Engineer: The target is a DUF3892 family protein: MSKWPDYVITAVRYDGDTIERVRVYEGDGEQLTDRQTRSRTAVMLSLFVQRDYCTAYQDGNGEWRKGADVETVDVDGTTYIRTDGNDIASDDLGELPDF
The starting nanobody, numbered sequentially, is: QVQLVESGGGLVQAGGSLRLSCAASGRTDSIYYSGWYRQAPGKQRELVAAIISGGNTGYGDFVKGRFTISRGNAKNTVYLQMNSLSVEDTAVYYCAALGEEDDDVDDEGDDPMNYWGQGTQVTVSS

Predicted complex (target, then binder):
């Protein structure tokens, strides 16, 4: 059983109301590996072909804990990336550190 | 580094079918997402279908099972089989690809790894 989905976002850089880039680890069952930086387009395509993302944060001991699943929402014909499922015309991955 | 060339567009009657092809050249072994976008006059470009090198596919909701994306044996060609076409499918269709060279070095140019074809017109007449 996999603890993590295919990809895990741990930091985000916004350009205005949309994601510019995210810091991502690959889920390897029980571990996070292969830290990468991905563009908004790469995340959108991954979700579109049914690869799963979640967010994660470090607890007080430095251990990774799963945050929220990453989804897409359509607002007036434009797709946005959000963790809350709200129909708001902006990307929002919740509380993640900058990088 | 990667060039994409679409073909197969044209004029077709409603209810008909077309097969679009996208031929890739250059550093094609670095491509891991390929897909089709379309743009009708006065509308924003929208993602139609995508396929990854491992075979997973995705389709826009408007496709409703009518289109199928596939990859040729040599992996340098991606196809979009479009069936049961309607006038709402009239658009310029663009082939697009995303390479796997997106290293984790905070390279500000990573977004330009998207490669685009010149587009092929699909016109569906009633």
């Amino acid at each position: 059983m996999s603890k993590w989905p295919d990809y895990v976002i741990t930091a985000v850089r916004y350009d205005g109301d949309t994601i510019e880039r995210v810091r991502v680890y690959e889920g390897d069952g029980e571990q996070l590996t292969d830290r990468q930086t991905r563009s908004r387009t790469a995340v959108m395509l991954s979700l579109f072909v049914q690869r799963d993302y979640c967010t994660a944060y470090q607890d007080g001991n430095g251990e990774w804990r799963k945050g929220a699943d990453v989804e897409t929402v359509d607002v007036d014909g434009t797709t946005y990336i959000r963790t809350d499922g709200n129909d708001i015309a902006s990307d929002d991955l919740g509380e993640l550190p900058d990088f | 580094q990667v060039q994409l060339v679409e073909s197969g567009g044209g004029l077709v009657q409603a209810g008909g079918s077309l097969r679009l092809s996208c031929a890739a050249s250059g550093r094609t072994d670095s491509i891991y997402y390929s897909g089709w976008y379309r743009q009708a006059p006065g509308k924003q470009r929208e993602l139609v279908a995508a396929i990854i090198s491992g075979g997973n596919t995705g389709y826009g909701d408007f496709v409703k099972g009518r289109f199928t994306i596939s990859r040729g044996n040599a992996k340098n060609t991606v196809y979009l089989q479009m069936n049961s076409l309607s006038v709402e499918d009239t658009a310029v269709y663009y082939c697009a690809a995303l390479g796997e060279e997106d290293d984790d070095v905070d390279d500000e140019g990573d977004d330009p790894m998207n490669y685009w074809g010149q587009g092929t017109q699909v016109t569906v007449s009633s």

Analyst: The structures and binding effects, however plausible, are computed and not measured.

Engineer: What does p.Asp103Leu do in the binder's CDR3?

Analyst: It is predicted to boost binding. Aspartate has no stable partner, while leucine brushes the target's Thr37, Arg38 and Ala42. A nonpolar side chain may suit this junction of strand and helix, though contacts elsewhere also rearrange. This mutant becomes the working design.

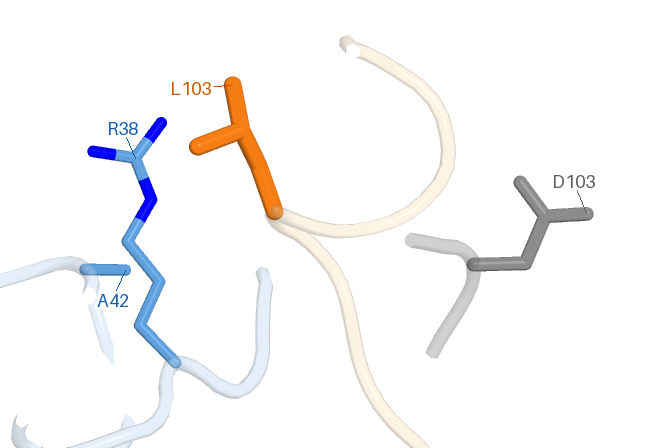
The p.Asp103Leu change beside target Arg38 and Ala42, with the old side chain gray, the new one orange and target residues blue. Throughout, dashed lines are the polar contacts of just the one model drawn; a bond that most other predictions lack is treated as absent in the text.

Engineer: And p.Leu103Asn at the same position?

Analyst: That mutant is less likely to bind, by the model. Asparagine makes no lasting contact, the pose shifts, and binder Asp104 and Val105 lose contacts with target Gln36, Thr37 and Arg21. Removing aspartate's charge is apparently not enough, so leucine stays.

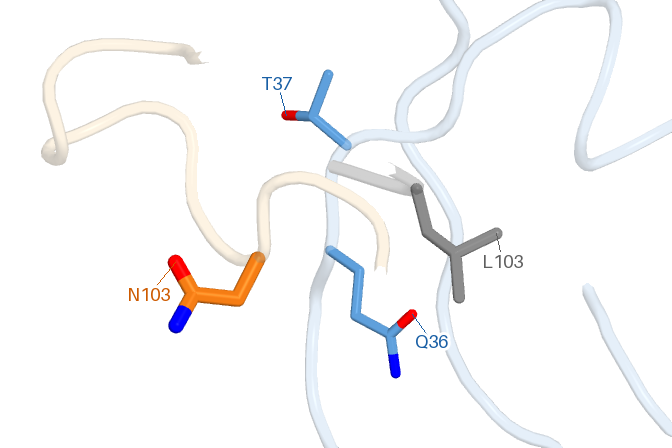
The p.Leu103Asn change, with target Gln36 and Thr37.

Engineer: What about p.Asn56Glu in CDR2?

Analyst: Predicted binding is about the same. Glutamate still rests against target Arg51 but loses asparagine's hydrogen bonds to it and to the Val49 backbone. Meanwhile, CDR3 trades contacts at target Arg21, Gln36 and Thr37 for others at Ser39 and Ala42. These effects may cancel, and Asn56 is kept.

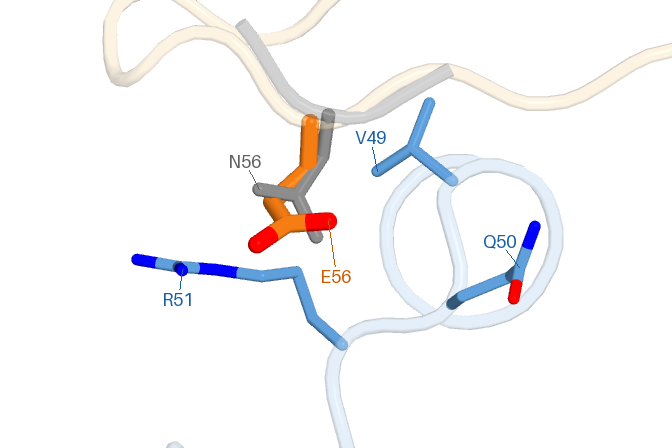
The p.Asn56Glu change, with target Val49, Gln50 and Arg51.

Engineer: How do p.Val105Asp and p.Pro112Gln fare together in CDR3?

Analyst: By the model, this mutant is more likely to bind. Val105 lies against target Arg21, Thr37 and Arg38, pairing its backbone with Thr37. Asp105 instead hydrogen-bonds through its backbone to target Ser39, and binder Leu103 gains backbone bonds to Ser39 and packing against Ala42. Gln112 grazes target Thr41, where proline had no stable contact. The pair alone cannot show which change matters, and both enter the working design.

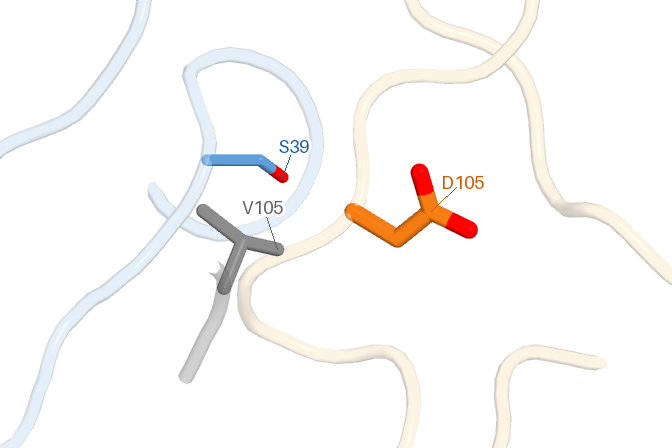
The p.Val105Asp change, with target Ser39.

Engineer: What happens with p.Asn56Arg plus p.Asp105Val?

Analyst: Together they are predicted to diminish binding. Arg56 keeps the contact with target Val49 and adds Arg51, but brings two positive charges close. Val105 returns to target Thr37 and its neighbours, while binder Leu103 loses its hold on Ser39 and Ala42. Either change could be responsible, and neither is kept.

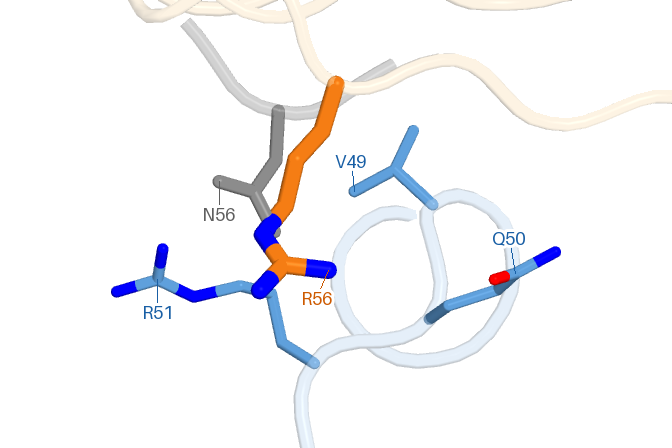
The p.Asn56Arg change, with target Val49, Gln50 and Arg51.

Engineer: And p.Leu98Ser, near the start of CDR3?

Analyst: Binding becomes less likely, by the model. Leucine lightly touches target Thr41 and Leu45, and serine holds neither. Also lost are the hydrogen bond from binder Tyr33 to target Ser46 and the salt bridge from binder Asp111 to target Arg40. Leucine's bulk may support the surrounding interface, and it stays.

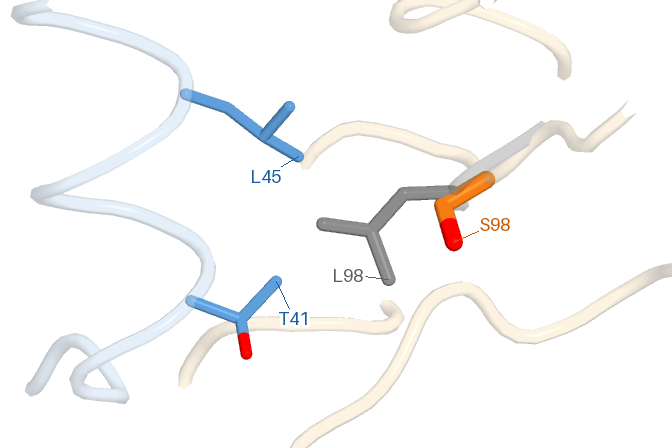
The p.Leu98Ser change, with target Thr41 and Leu45.

Engineer: What does p.Met113Phe do at the loop's other end?

Analyst: It diminishes predicted binding. Both side chains sit against target Leu45, but with phenylalanine, binder Asp111 loses its salt bridge to Arg40 and binder Asp106 nears the target's similarly charged Glu20. The rigid ring may fit less easily than flexible methionine, which is retained.

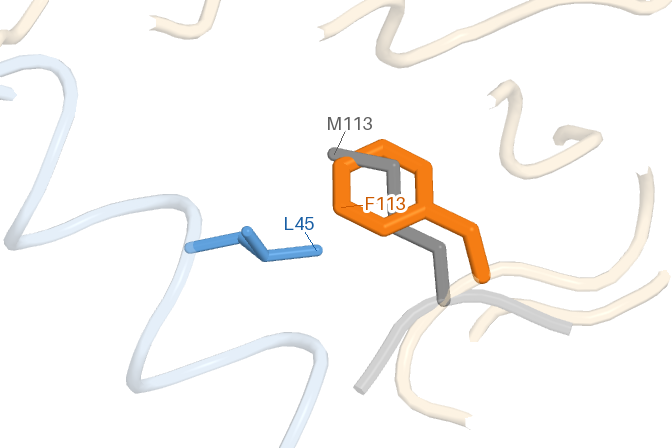
The p.Met113Phe change, with target Leu45.

Engineer: How about p.Asp105Asn?

Analyst: The mutant is about as likely to bind, by the model. The backbone bond to target Ser39 gives way to light contact with Arg21 and Ser39. A negative charge here seems dispensable, though the working design keeps Asp105.

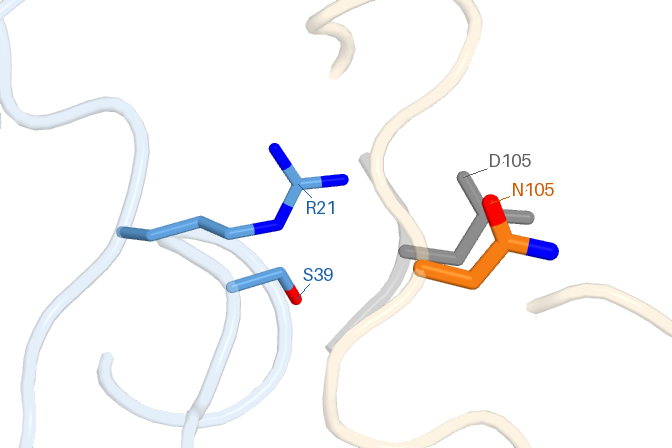
The p.Asp105Asn change, with target Arg21 and Ser39.

Engineer: What comes of p.Ile51Pro in CDR2?

Analyst: It is predicted to diminish binding sharply. Isoleucine only skims target Val49, yet with proline the binder cannot be placed reliably. That small contact hardly explains the loss. Proline may distort the backbone supporting CDR2, and Ile51 stays.

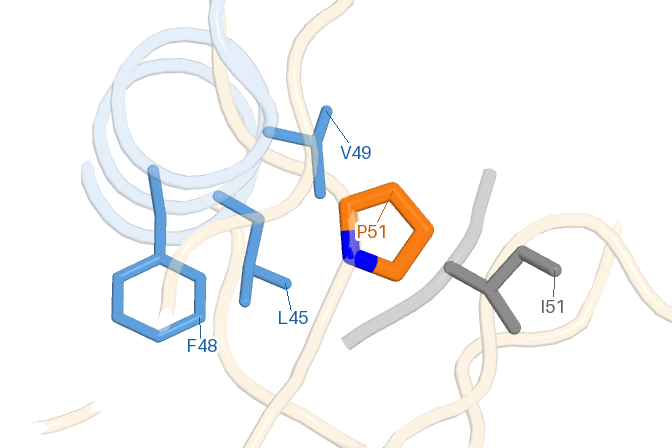
The p.Ile51Pro change overlaid on the earlier pose, with target Leu45, Phe48 and Val49.

Engineer: And next door, p.Ile52Ser?

Analyst: This one is more likely to bind, by the model, and becomes the working design. Isoleucine's packing against target Val49 dwindles to a light touch, and binder Tyr33 loses a hydrogen bond to target Ser46. The contacts do not explain the gain.

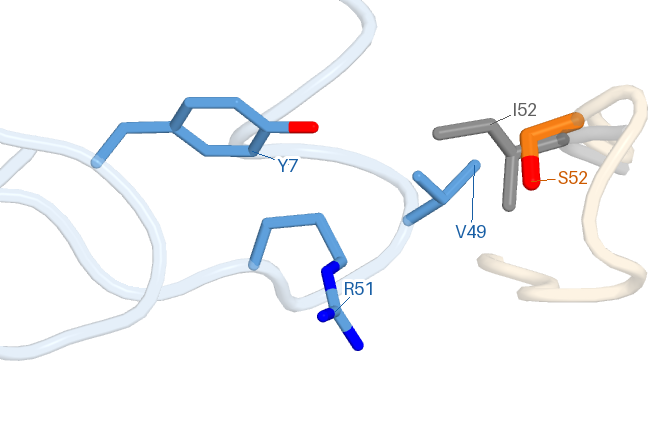
The p.Ile52Ser change, with target Tyr7, Val49 and Arg51.

Engineer: What if p.Leu98Ser comes with p.Asp102Ser in CDR3?

Analyst: The combination is predicted to diminish binding. Position 98 loosens against target Leu45, and position 102 moves from grazing Ser39 to resting on Gln36. In the shifted pose, binder Glu101 gains a salt bridge to target Arg38, but Leu103 loses target Ser39 and Ala42. Ser98 was already unfavorable alone, so Ser102's effect is unclear. Neither is adopted.

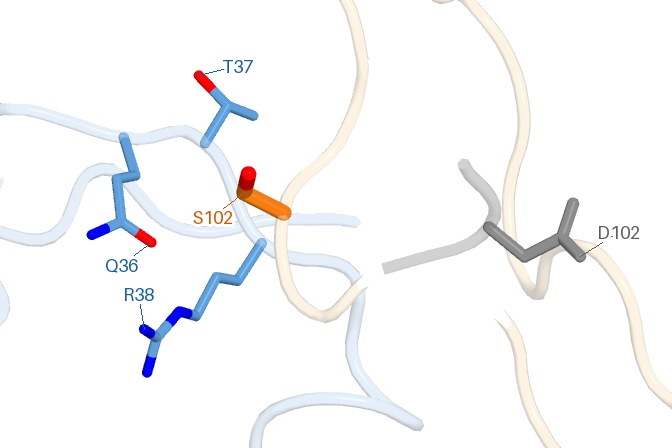
The p.Asp102Ser change, with target Gln36, Thr37 and Arg38.

Engineer: What does p.Asp105Val do by itself?

Analyst: It makes binding far less likely, by the model. Aspartate now only brushes target Arg21 and Ser39, whereas valine lies along Thr37, Arg38 and Ser39 and pairs with the Thr37 backbone. Binder Leu103 again loses its Ser39 bonds and Ala42 packing. Valine favors extended strands and may draw the loop into a poorer alignment, despite touching more of the target itself. Asp105 remains.

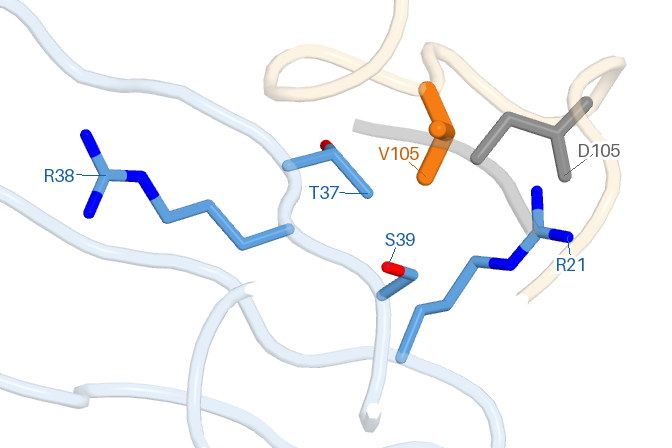
The p.Asp105Val change, with target Arg21, Thr37, Arg38 and Ser39.

Engineer: How does p.Ser52Asn compare?

Analyst: It leaves predicted binding essentially unchanged. Asparagine restores packing against target Val49, which serine scarcely reaches. Since serine beats isoleucine and asparagine matches serine, polarity may matter more here than packing. Ser52 is kept.

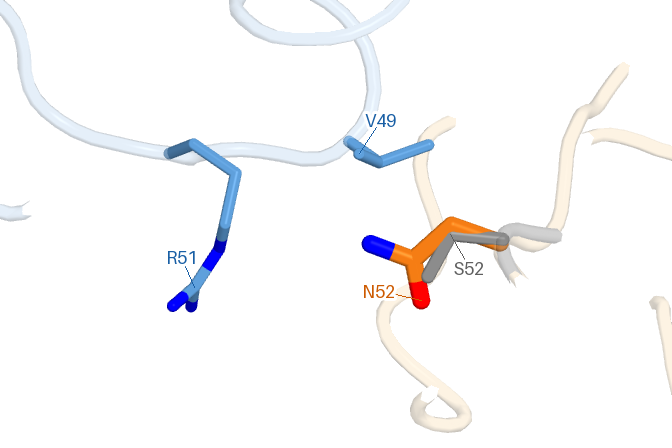
The p.Ser52Asn change, with target Val49 and Arg51.

Engineer: And p.Asp111Glu in CDR3?

Analyst: The model finds binding about equally likely. The longer side chain loses the packing and salt bridge with target Arg40, while the backbone bond to Thr41 survives. Losing that bridge therefore may not explain the earlier setbacks on its own. Asp111 stays.

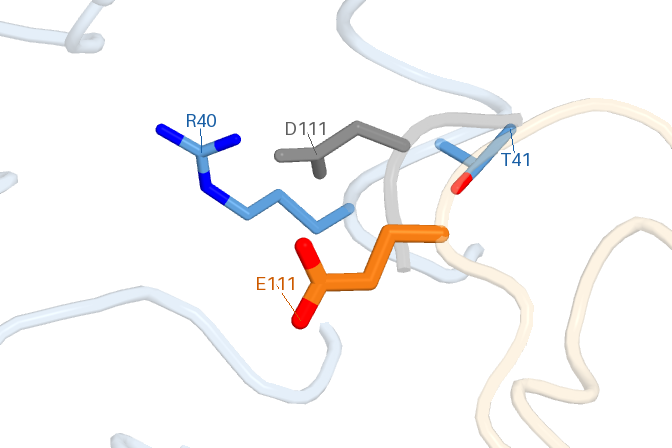
The p.Asp111Glu change, with target Arg40 and Thr41.

Engineer: What about p.Tyr32Val in CDR1 with p.Gly58Ile in CDR2?

Analyst: They are predicted to diminish binding greatly. Tyr32 grazes target Tyr7, and Gly58 lies just against target Phe48, Val49 and Gln50. The mutant has no dependable pose to inspect. Isoleucine may crowd the end of the target helix, but the lost tyrosine could also matter. Both changes are dropped.

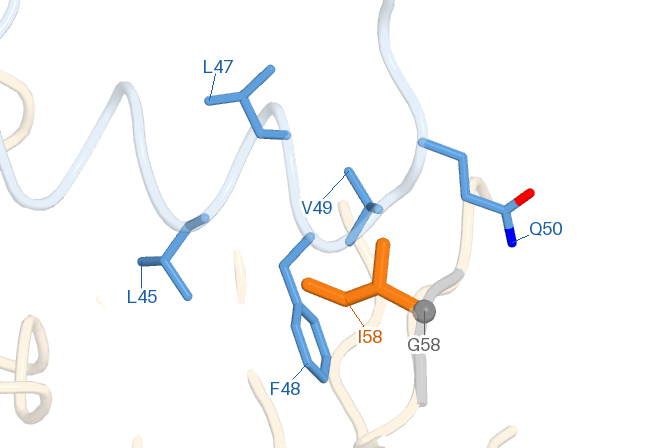
The p.Gly58Ile change overlaid on the earlier pose, with target residues including Phe48, Val49 and Gln50.

Engineer: And p.Tyr32Leu with p.Ala50Arg in CDR2?

Analyst: This mutant is much less likely to bind, by the model, and its placement is uncertain too. Small Ala50 fits against target Phe48, where a long, charged arginine plausibly lacks room. That effect cannot be separated from replacing the tyrosine near target Tyr7, and neither change is carried forward.

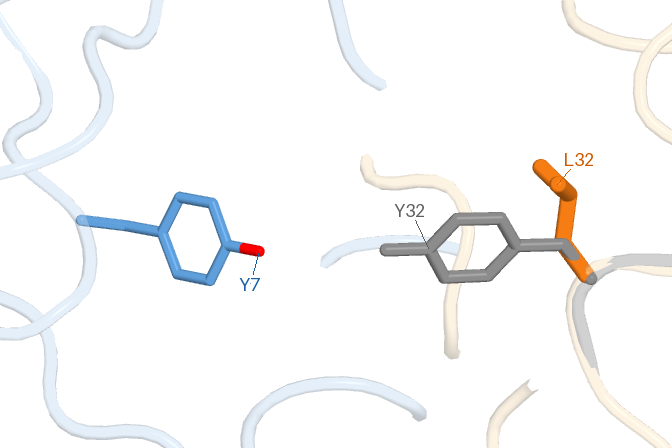
The p.Tyr32Leu change overlaid on the earlier pose, with target Tyr7.

Engineer: How does p.Leu103Asn fare in the present working design?

Analyst: Again it is predicted to diminish binding. Leucine now nestles against target Arg38 and Ala42, with backbone bonds to Ser39. Asparagine keeps none of these, and the pose shifts. The nonpolar side chain probably helps hold the backbone in place, so Leu103 stays.

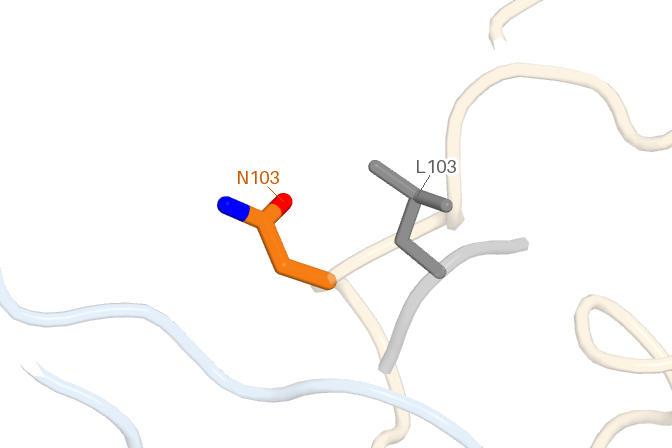
The p.Leu103Asn change, with no target residue close enough to draw.

Engineer: What do p.Gly58Leu and the CDR3 change p.Asp106Thr do together?

Analyst: Binding is far less likely, by the model. The binder takes a different pose, with Leu58 against target Met44, Leu45 and Phe48, where glycine skimmed Phe48 through Gln50. Position 106 moves its light contact from target Ser39 to Glu26 and Gln36. Bulk at 58 may force the move, though no mutant tests it alone. Neither change is kept.

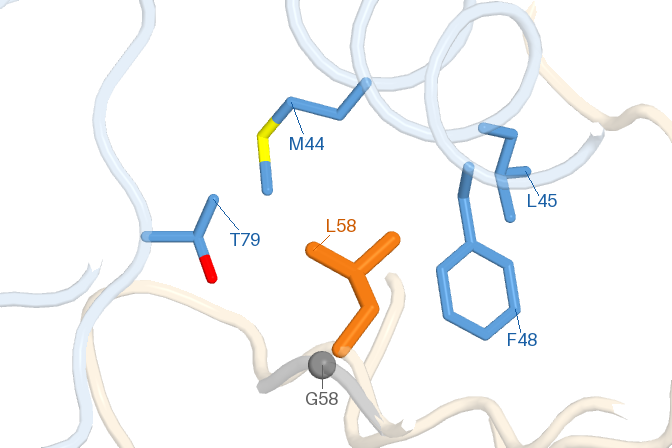
The p.Gly58Leu change, with target Met44, Leu45, Phe48 and Thr79.

Engineer: Which design ranks highest overall?

Analyst: The one carrying p.Ile52Ser, p.Asp103Leu, p.Val105Asp and p.Pro112Gln. By the model, it is far more likely to bind than the start, and its interface is confidently predicted. Its sequence is: QVQLVESGGGLVQAGGSLRLSCAASGRTDSIYYSGWYRQAPGKQRELVAAISSGGNTGYGDFVKGRFTISRGNAKNTVYLQMNSLSVEDTAVYYCAALGEEDLDDDDEGDDQMNYWGQGTQVTVSS

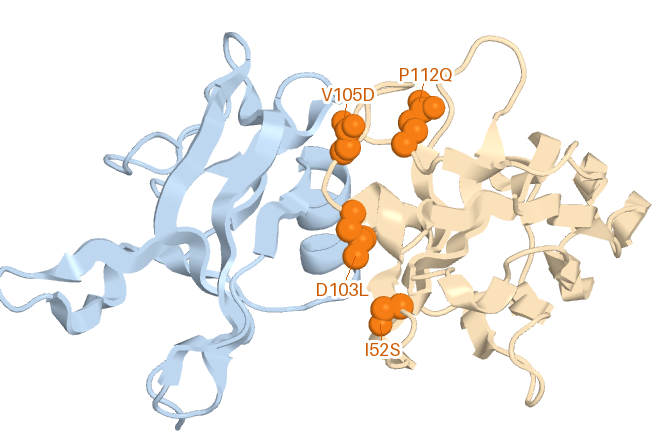
The whole final complex, with the target pale blue, the binder pale orange and side chains that differ from the start as orange spheres.

Engineer: What does this target want from a binder?

Analyst: The predictions favor nonpolar cover for its helix. Binder Tyr33, Leu98 and Met113 meet target Leu45, while binder Leu47 and Ala50 meet Phe48. At the edges, binder Asn56 rests on target Val49 and Arg51, and Asp111 holds target Arg40 and Thr41, with glutamate scoring similarly there.

They also favor leucine at binder position 103, against target Arg38 and Ala42 with its backbone bonded to Ser39. Small polar residues suit two other binder positions: aspartate or asparagine at 105, and serine or asparagine at 52.

They disfavor aspartate or asparagine at 103, valine at 105, serine at 98, phenylalanine at 113 and proline at 51. Keeping binder Tyr32 and small residues at 50 and 58 also looks prudent, though that evidence comes only from paired changes.